# Substitutions in a nanobody designed against a Microbacterium UPF0225 protein

The target was the UPF0225 protein SAMN05880545_1605 from Microbacterium.

Target sequence: MSFGAAAARSGPRDDSACPCGSGASFGGCCGPLLRGAAAPTAERLMRSRYTAFAVGDAAYLSATWHPRTRPDDLELDPALTWTGLEIVATEAGGADEASGVVEFRAHWREGGTRGRLHERSRFARVRGRWHYLDGETS

Starting nanobody (VHH), numbered sequentially along the chain: EVQLVESGGGLVQPGGSLRLSCAASGFTFRKYWMSWVRQAPGKGLEWIGRINSNGNTEYNPSLKSLVTISRDNSKNTLYLQMNSLRAEDTATYYCARELLYFDEIAYWGQGTTVTVSS

Predicted complex (target, then binder):
Amino acid sequence: MSFGAAAARSGPRDDSACPCGSGASFGGCCGPLLRGAAAPTAERLMRSRYTAFAVGDAAYLSATWHPRTRPDDLELDPALTWTGLEIVATEAGGADEASGVVEFRAHWREGGTRGRLHERSRFARVRGRWHYLDGETS
Amino acid sequence: EVQLVESGGGLVQPGGSLRLSCAASGFTFRKYWMSWVRQAPGKGLEWIGRINSNGNTEYNPSLKSLVTISRDNSKNTLYLQMNSLRAEDTATYYCARELLYFDEIAYWGQGTTVTVSS
Repeated sequence: MSFGAAAARSGPRDDSACPCGSGASFGGCCGPLLRGAAAPTAERLMRSRYTAFAVGDAAYLSATWHPRTRPDDLELDPALTWTGLEIVATEAGGADEASGVVEFRAHWREGGTRGRLHERSRFARVRGRWHYLDGETS
Repeated sequence: EVQLVESGGGLVQPGGSLRLSCAASGFTFRKYWMSWVRQAPGKGLEWIGRINSNGNTEYNPSLKSLVTISRDNSKNTLYLQMNSLRAEDTATYYCARELLYFDEIAYWGQGTTVTVSS
């Protein structure tokens, strides 16, 4: 597993399993989005952002964060490893819609400690492209 | 290994003041939002407040006039200043670290006990 070198910017090979857990290869799933292709839906953007957290791609996270809510000087912690993603539900967020909600569970590990994040994330288009707006955790 | 170790608790008389410390290690302290939470005997957890990476604070409105949270990033230390202490402030006080970029507490210290009694 390359998560221990999460500060590296090379990312997974295209023929490896996509970190987002879709069942597709990275090159057939999140890879193109991380390389600049527009996400067609809010869920696909959410999956690509999860993959960006998992591979340490802070630039992608910043670029896909809504300008109103984007953190200054976004830095990721390479000690934290994301180990799984489950999509719980979506509300709107389709190809022809302007906003959407994706509810998910994500699993993480830091050293010997494991945890789970459950979030309901809002997404909106900015100049036609999906962006993460904010989320409510539970 | 993330570690949070609170200190500074003890017995104090009503009306007194106390400063609690939390020594942090095993992570890049300056990046993380940190919180204080307390639990009085037989009661649930009560959020006191938090401090972000830039030093900005947010407090439980019911405690805002009684507490001040600060941090010293050069010493990896979080502080809680408490004034005008009352018997109902008797509790175990916990330092906590949030998950980066998510509003979720990921780690807790073991706590330090403050007893306010004559």

All structures and binding changes came from a structure prediction model's assessment of each variant, and none was measured.

(1) The model predicted that R30K+Y101A greatly weakened the interface. In the starting design, R30 in CDR1 formed a salt bridge with target E75, while Y101 in CDR3 lay against target W65, P71, L74, E75 and L76 and hydrogen-bonded to the E75 backbone. The candidate could not be placed reliably. Loss of the aromatic ring was a plausible cause, although the substitutions were not separated.

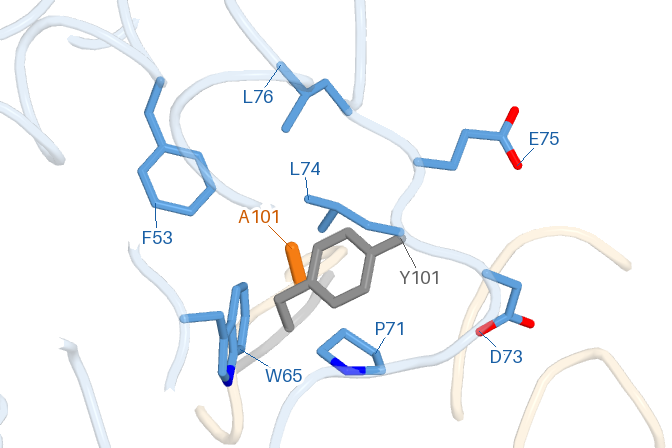
Y101A is shown near target F53, W65, P71 and D73 to L76, with the old side chain gray, the new one orange and target residues blue. Throughout, dashed lines are the polar contacts of just the one model drawn; some don't hold up in repeat predictions, and the text doesn't count them.

(2) With R97K+E104S, the running best remained by far the better predicted binder. In CDR3, R97 had formed a salt bridge with target E110, whereas E104 only grazed target R116 and T137. Lysine keeps the charge but lacks arginine's reach and broad hydrogen-bonding group. Without a dependable pose, the contacts could not show whether this mattered.

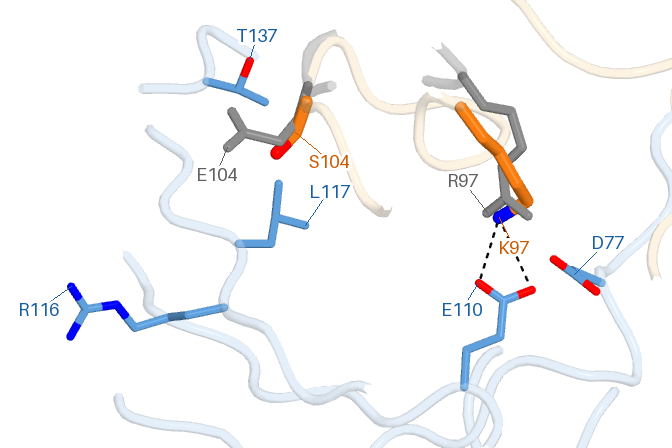
R97K+E104S is shown with target D77, E110, R116, L117 and T137.

(3) Given D103S+Y107D, the model expected sharply diminished binding. In CDR3, the backbone of D103 had hydrogen-bonded to target T137, and Y107 had rested on target E110 and T113, hydrogen-bonding to the former. The candidate's placement was uncertain, but exchanging a ring for a carboxylate beside a glutamate may have cost packing and added repulsion.

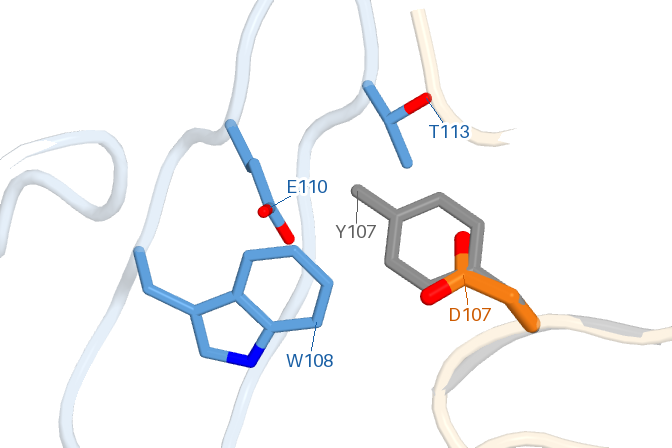
Y107D is overlaid on the earlier design's pose, beside target W108, E110 and T113.

(4) According to the model, L99V+Y101W weakened the interface severely and left no trustworthy pose. L99 in CDR3 had occupied a hydrophobic patch formed by target L80, W108 and L117. Valine may have been too short for that patch, or tryptophan too bulky for the tyrosine's site around target W65 and L74.

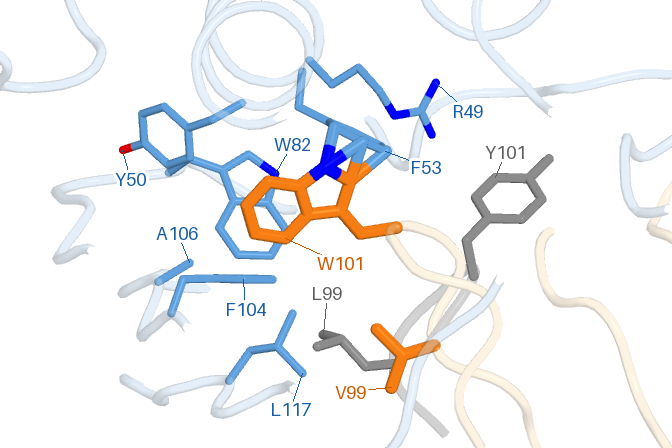
L99V+Y101W is shown with target R49, Y50, F53, W82, F104, A106 and L117.

(5) Adopting R97Y+F102I would have given a far poorer predicted binder than the running best. The candidate lacked both the charge that paired with target E110 and the CDR3 phenyl ring that contacted target F53, W82, L117 and E119. Either loss could have explained why no convincing complex emerged.

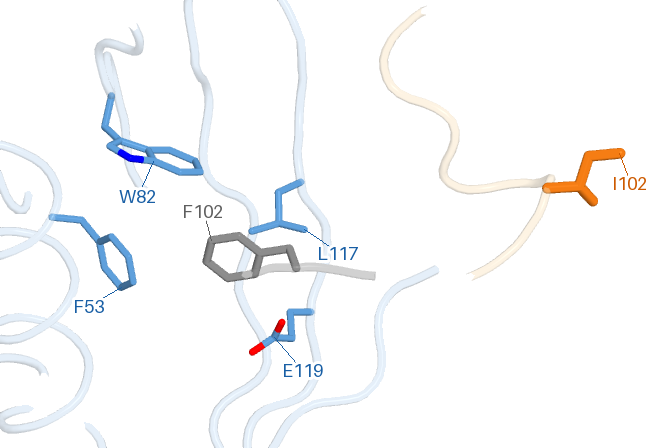
F102I is overlaid on the earlier design's pose, among target F53, W82, L117 and E119.

(6) Given D103P+E104Q, the model expected improved binding, and this candidate became the running best. P103 packed against target T137 where aspartate had made a backbone hydrogen bond. Unlike the loosely engaged glutamate, Q104 hydrogen-bonded to the backbone of target R116 and contacted target L117 and T137. Binder L100 also gained contact with target D77. Proline may have stiffened CDR3, and glutamine's amide can donate a hydrogen bond to a strand backbone, which a carboxylate cannot.

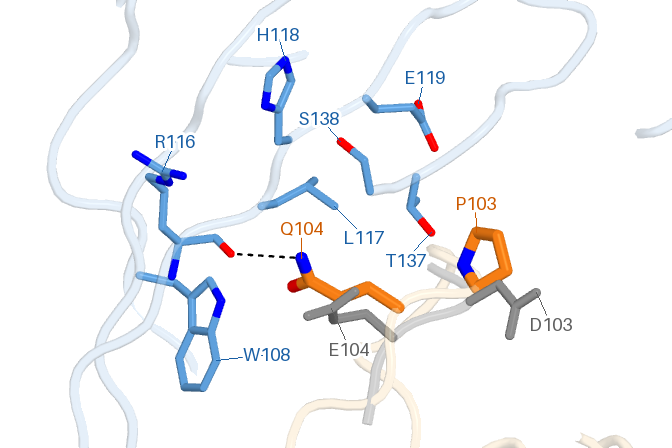
D103P+E104Q is shown with target W108, R116 to E119, T137 and S138.

(7) The model indicated that Y101W+Q104T made the interface much weaker, with no reliable binding arrangement. Threonine was probably too short to reach the target R116 backbone as glutamine had. Tryptophan at binder position 101 had now featured in two large losses, hinting at a poor fit against the target's P71 to L76 loop, though neither candidate isolated it.

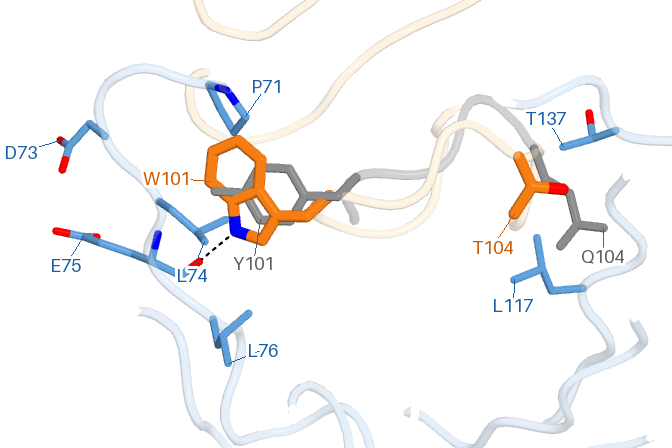
Y101W+Q104T is shown with target P71, D73 to L76, L117 and T137.

(8) With P103D+Q104S, the running best stayed the better predicted binder. D103 recovered its backbone hydrogen bond to target T137, but S104 touched only T137, giving up target R116 and L117. In CDR1, R30 lost its salt bridge to target E75, and K31 lost packing on that residue and a hydrogen bond to the target L76 backbone. These distant changes suggested that the binder had shifted.

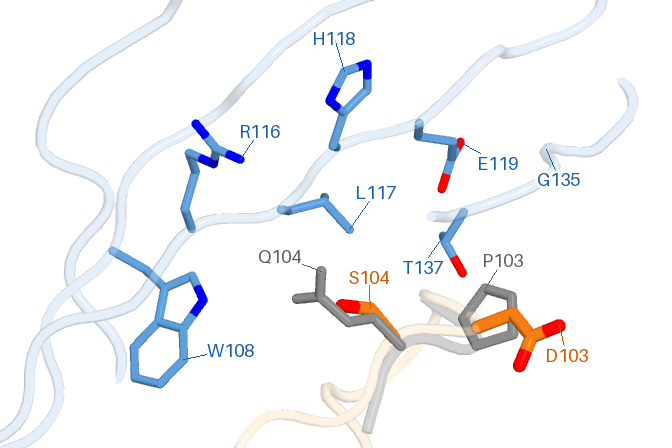
P103D+Q104S is shown with target W108, R116 to E119, G135 and T137.

(9) Given Y32N+R97Y, expected binding fell steeply, and the model found no clear pose. Y32 in CDR1 had packed against and hydrogen-bonded to target D77, which the shorter asparagine might not reach. Tyrosine at binder position 97 again removed the positive partner of target E110.

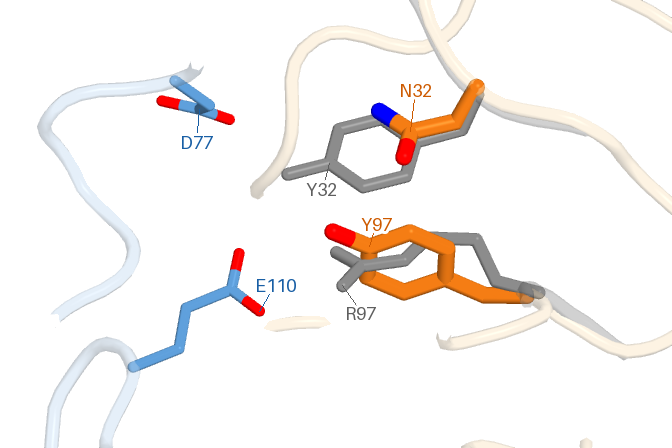
Y32N+R97Y is overlaid on the earlier design's pose, beside target D77 and E110.

(10) The model predicted that K31N+Q104S weakened the interface. K31 had formed a salt bridge with target E75 and bonded to the target L76 backbone, whereas N31 only brushed E75. S104 again kept only target T137, consistent with serine being too short. Binder Y32 also lost its packing on target D77, and binder Y107 its hydrogen bond to target E110.

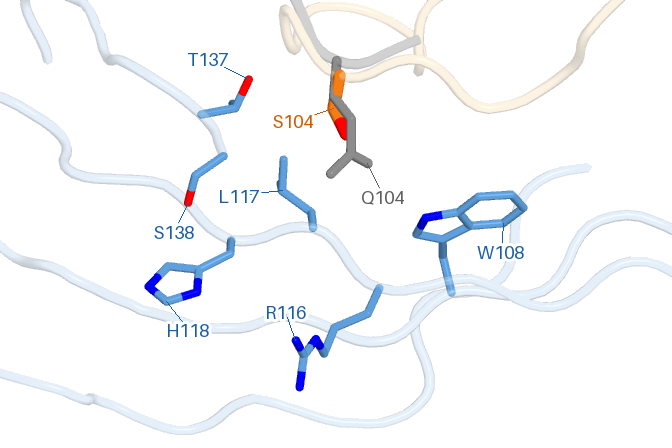
Q104S is shown with target W108, R116 to H118, T137 and S138.

(11) Accepting F27R+L99F would have produced a much worse predicted binder than the running best. F27 in CDR1 had made only glancing contact with target E110, while L99 sat among target L80, W82, W108 and L117. A rigid ring may have fitted this patch poorly, but the pose was too uncertain to tell.

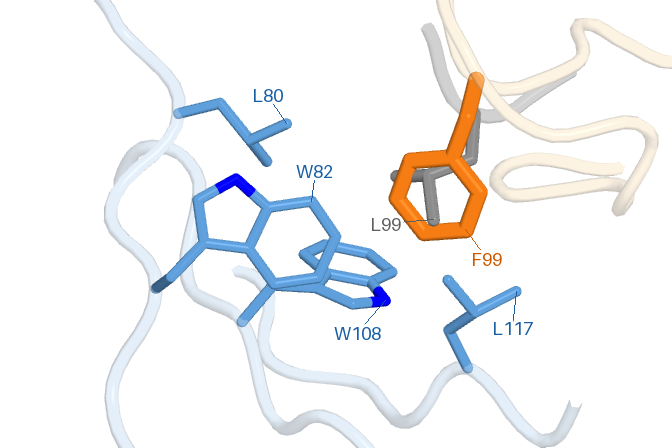
L99F is shown with target L80, W82, W108 and L117.

(12) Given K31L+L100Q, the model expected stronger binding, and both substitutions were carried forward. L31 gave up lysine's salt bridge and hydrogen bond but packed against target E75 and D77. In CDR3, L100 had simply rested on target L76 and D77. Q100 kept the L76 contact and hydrogen-bonded to the backbone of E75 and D77. Satisfying this loop's backbone may have outweighed the lost charge pair.

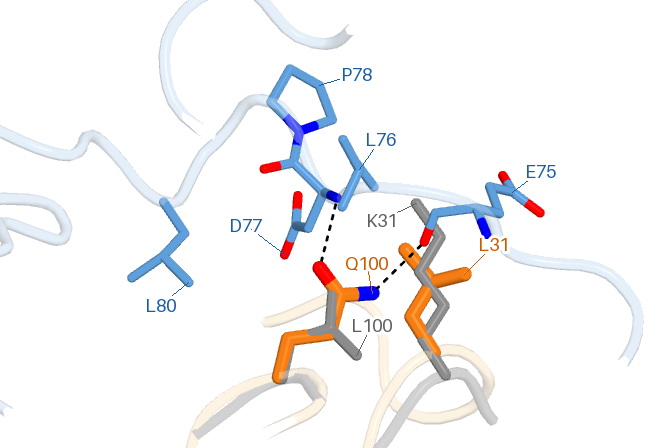
K31L+L100Q is shown with target E75 to P78 and L80.

(13) In the model, L31V+L99F weakened the interface greatly. The smaller V31 retained target E75 but lost D77, and F99 retained target W82, W108 and L117 but lost L80. Nearby, binder F102 lost target W82, and the hydrogen bond from binder Q104 moved from the backbone of target R116 to H118. Although binder Q100 gained packing on target D77, the pattern suggested that the new ring displaced its CDR3 neighbours.

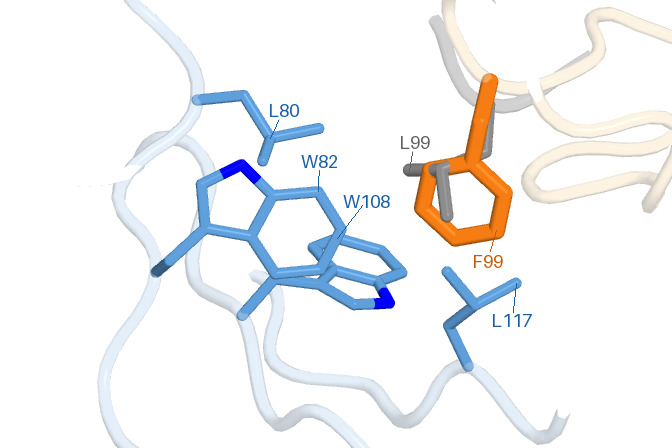
L99F is shown amid target L80, W82, W108 and L117.

(14) With F27R+Q104W, the running best remained much the better predicted binder. R27 made no lasting contact. W104 kept the bond to the target R116 backbone and spread across target R116 to H118, T137 and S138. Elsewhere, target D77 lost binder Y32 and engaged binder T28 and R97, while binder L99 lost target W82. The wider local contact may have come at the expense of the overall fit.

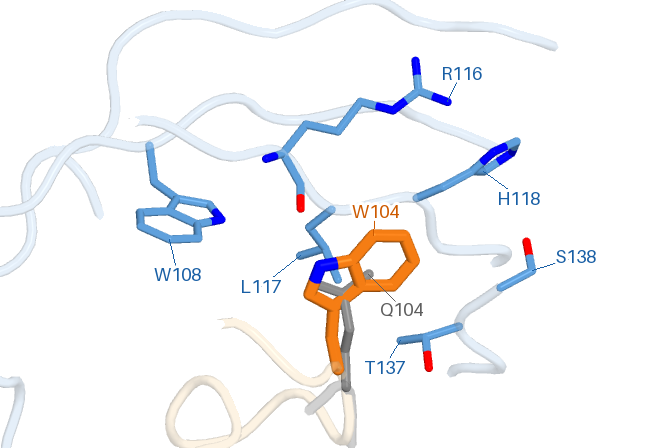
Q104W is shown with target W108, R116 to H118, T137 and S138.

(15) Given F27Y+Y101R, the model expected greatly diminished binding. Y27 lost phenylalanine's marginal contact with target E110. Y101 had packed against target F53, W65, P71, L74 and L76 and bonded to the E75 backbone, but R101 merely skimmed target D73. A flexible, charged side chain appeared ill suited to this largely hydrophobic site.

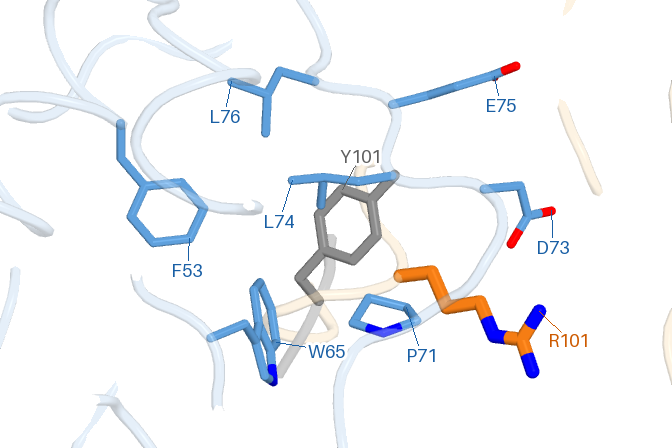
Y101R is shown with target F53, W65, P71 and D73 to L76.

(16) The model predicted that N56I+L99I strengthened the interface, and the candidate became the running best. Position 56 in CDR2 had no persistent target contact before or after. I99 kept target W82, W108 and L117 and lost L80, so the contacts did not explain the gain. Isoleucine preserves leucine's size and hydrophobicity, but neither substitution could be credited alone.

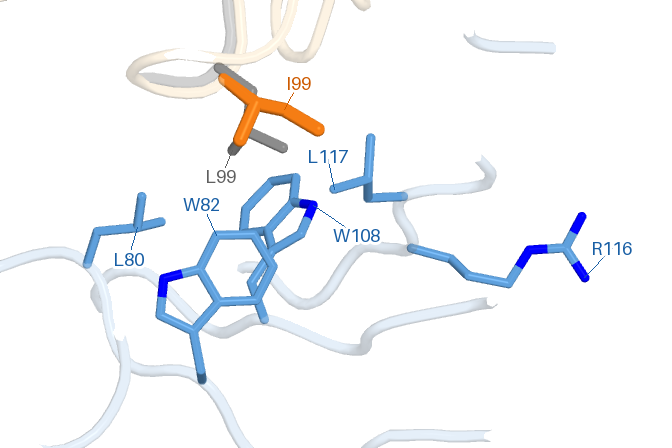
L99I is shown with target L80, W82, W108, R116 and L117.

(17) Taking up Y101E+P103L would have given a far weaker predicted binder than the running best. E101 kept only target W65 and L74 from the tyrosine's contacts, probably at the cost of placing a charge against nonpolar groups. L103 retained the backbone hydrogen bond that P103 by then made to target T137, but lost the packing there. A new contact between binder F102 and target F104 did not compensate.

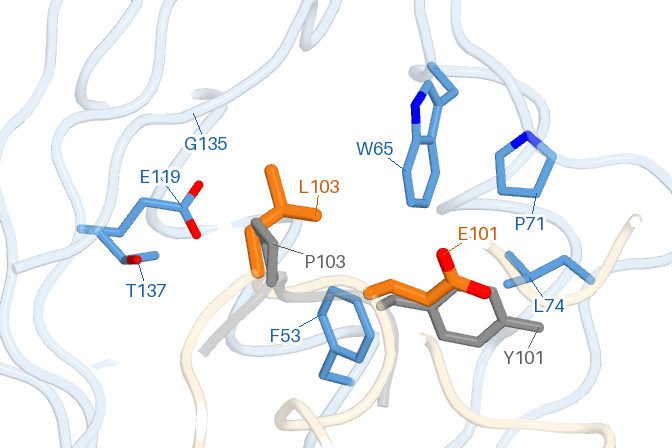
Y101E+P103L is shown with target F53, W65, P71, L74, E119, G135 and T137.

The best design overall was candidate 16, carrying K31L+N56I+L99I+L100Q+D103P+E104Q. Its interface was confidently modelled, and its predicted binding was far better than that of the starting design.

Final sequence: EVQLVESGGGLVQPGGSLRLSCAASGFTFRLYWMSWVRQAPGKGLEWIGRINSNGITEYNPSLKSLVTISRDNSKNTLYLQMNSLRAEDTATYYCAREIQYFPQIAYWGQGTTVTVSS

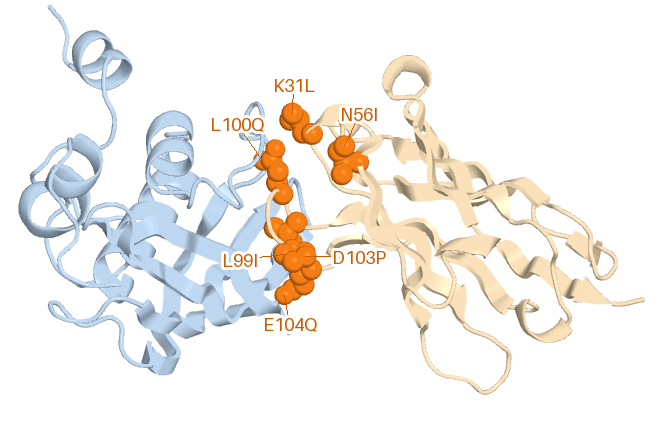
The final complex is shown with the target pale blue, the binder pale orange and the side chains that differ from the start as orange spheres.

The predictions favored a binder built around a hydrophobic CDR3 core. This meant tyrosine at 101 against target F53, W65 and the P71 to L76 loop, phenylalanine at 102 against target F53, W82 and L117, and isoleucine or leucine at 99 against target W82, W108 and L117. Around the core, they favored glutamines at 100 and 104 that could hydrogen-bond to the target backbone, and proline at 103 against target T137. The target's acidic residues were best met by binder R30 and L31 at E75, Y32 at D77, and R97 and Y107 at E110.

The predictions disfavored every candidate that replaced binder Y101, R97 or F27, put phenylalanine or valine at 99, or put serine, threonine or tryptophan at 104. Replacements of binder R30, Y32, F102 and Y107 also fared badly, though each was tried only once. Because all substitutions came in pairs, these preferences for individual positions remained inferences.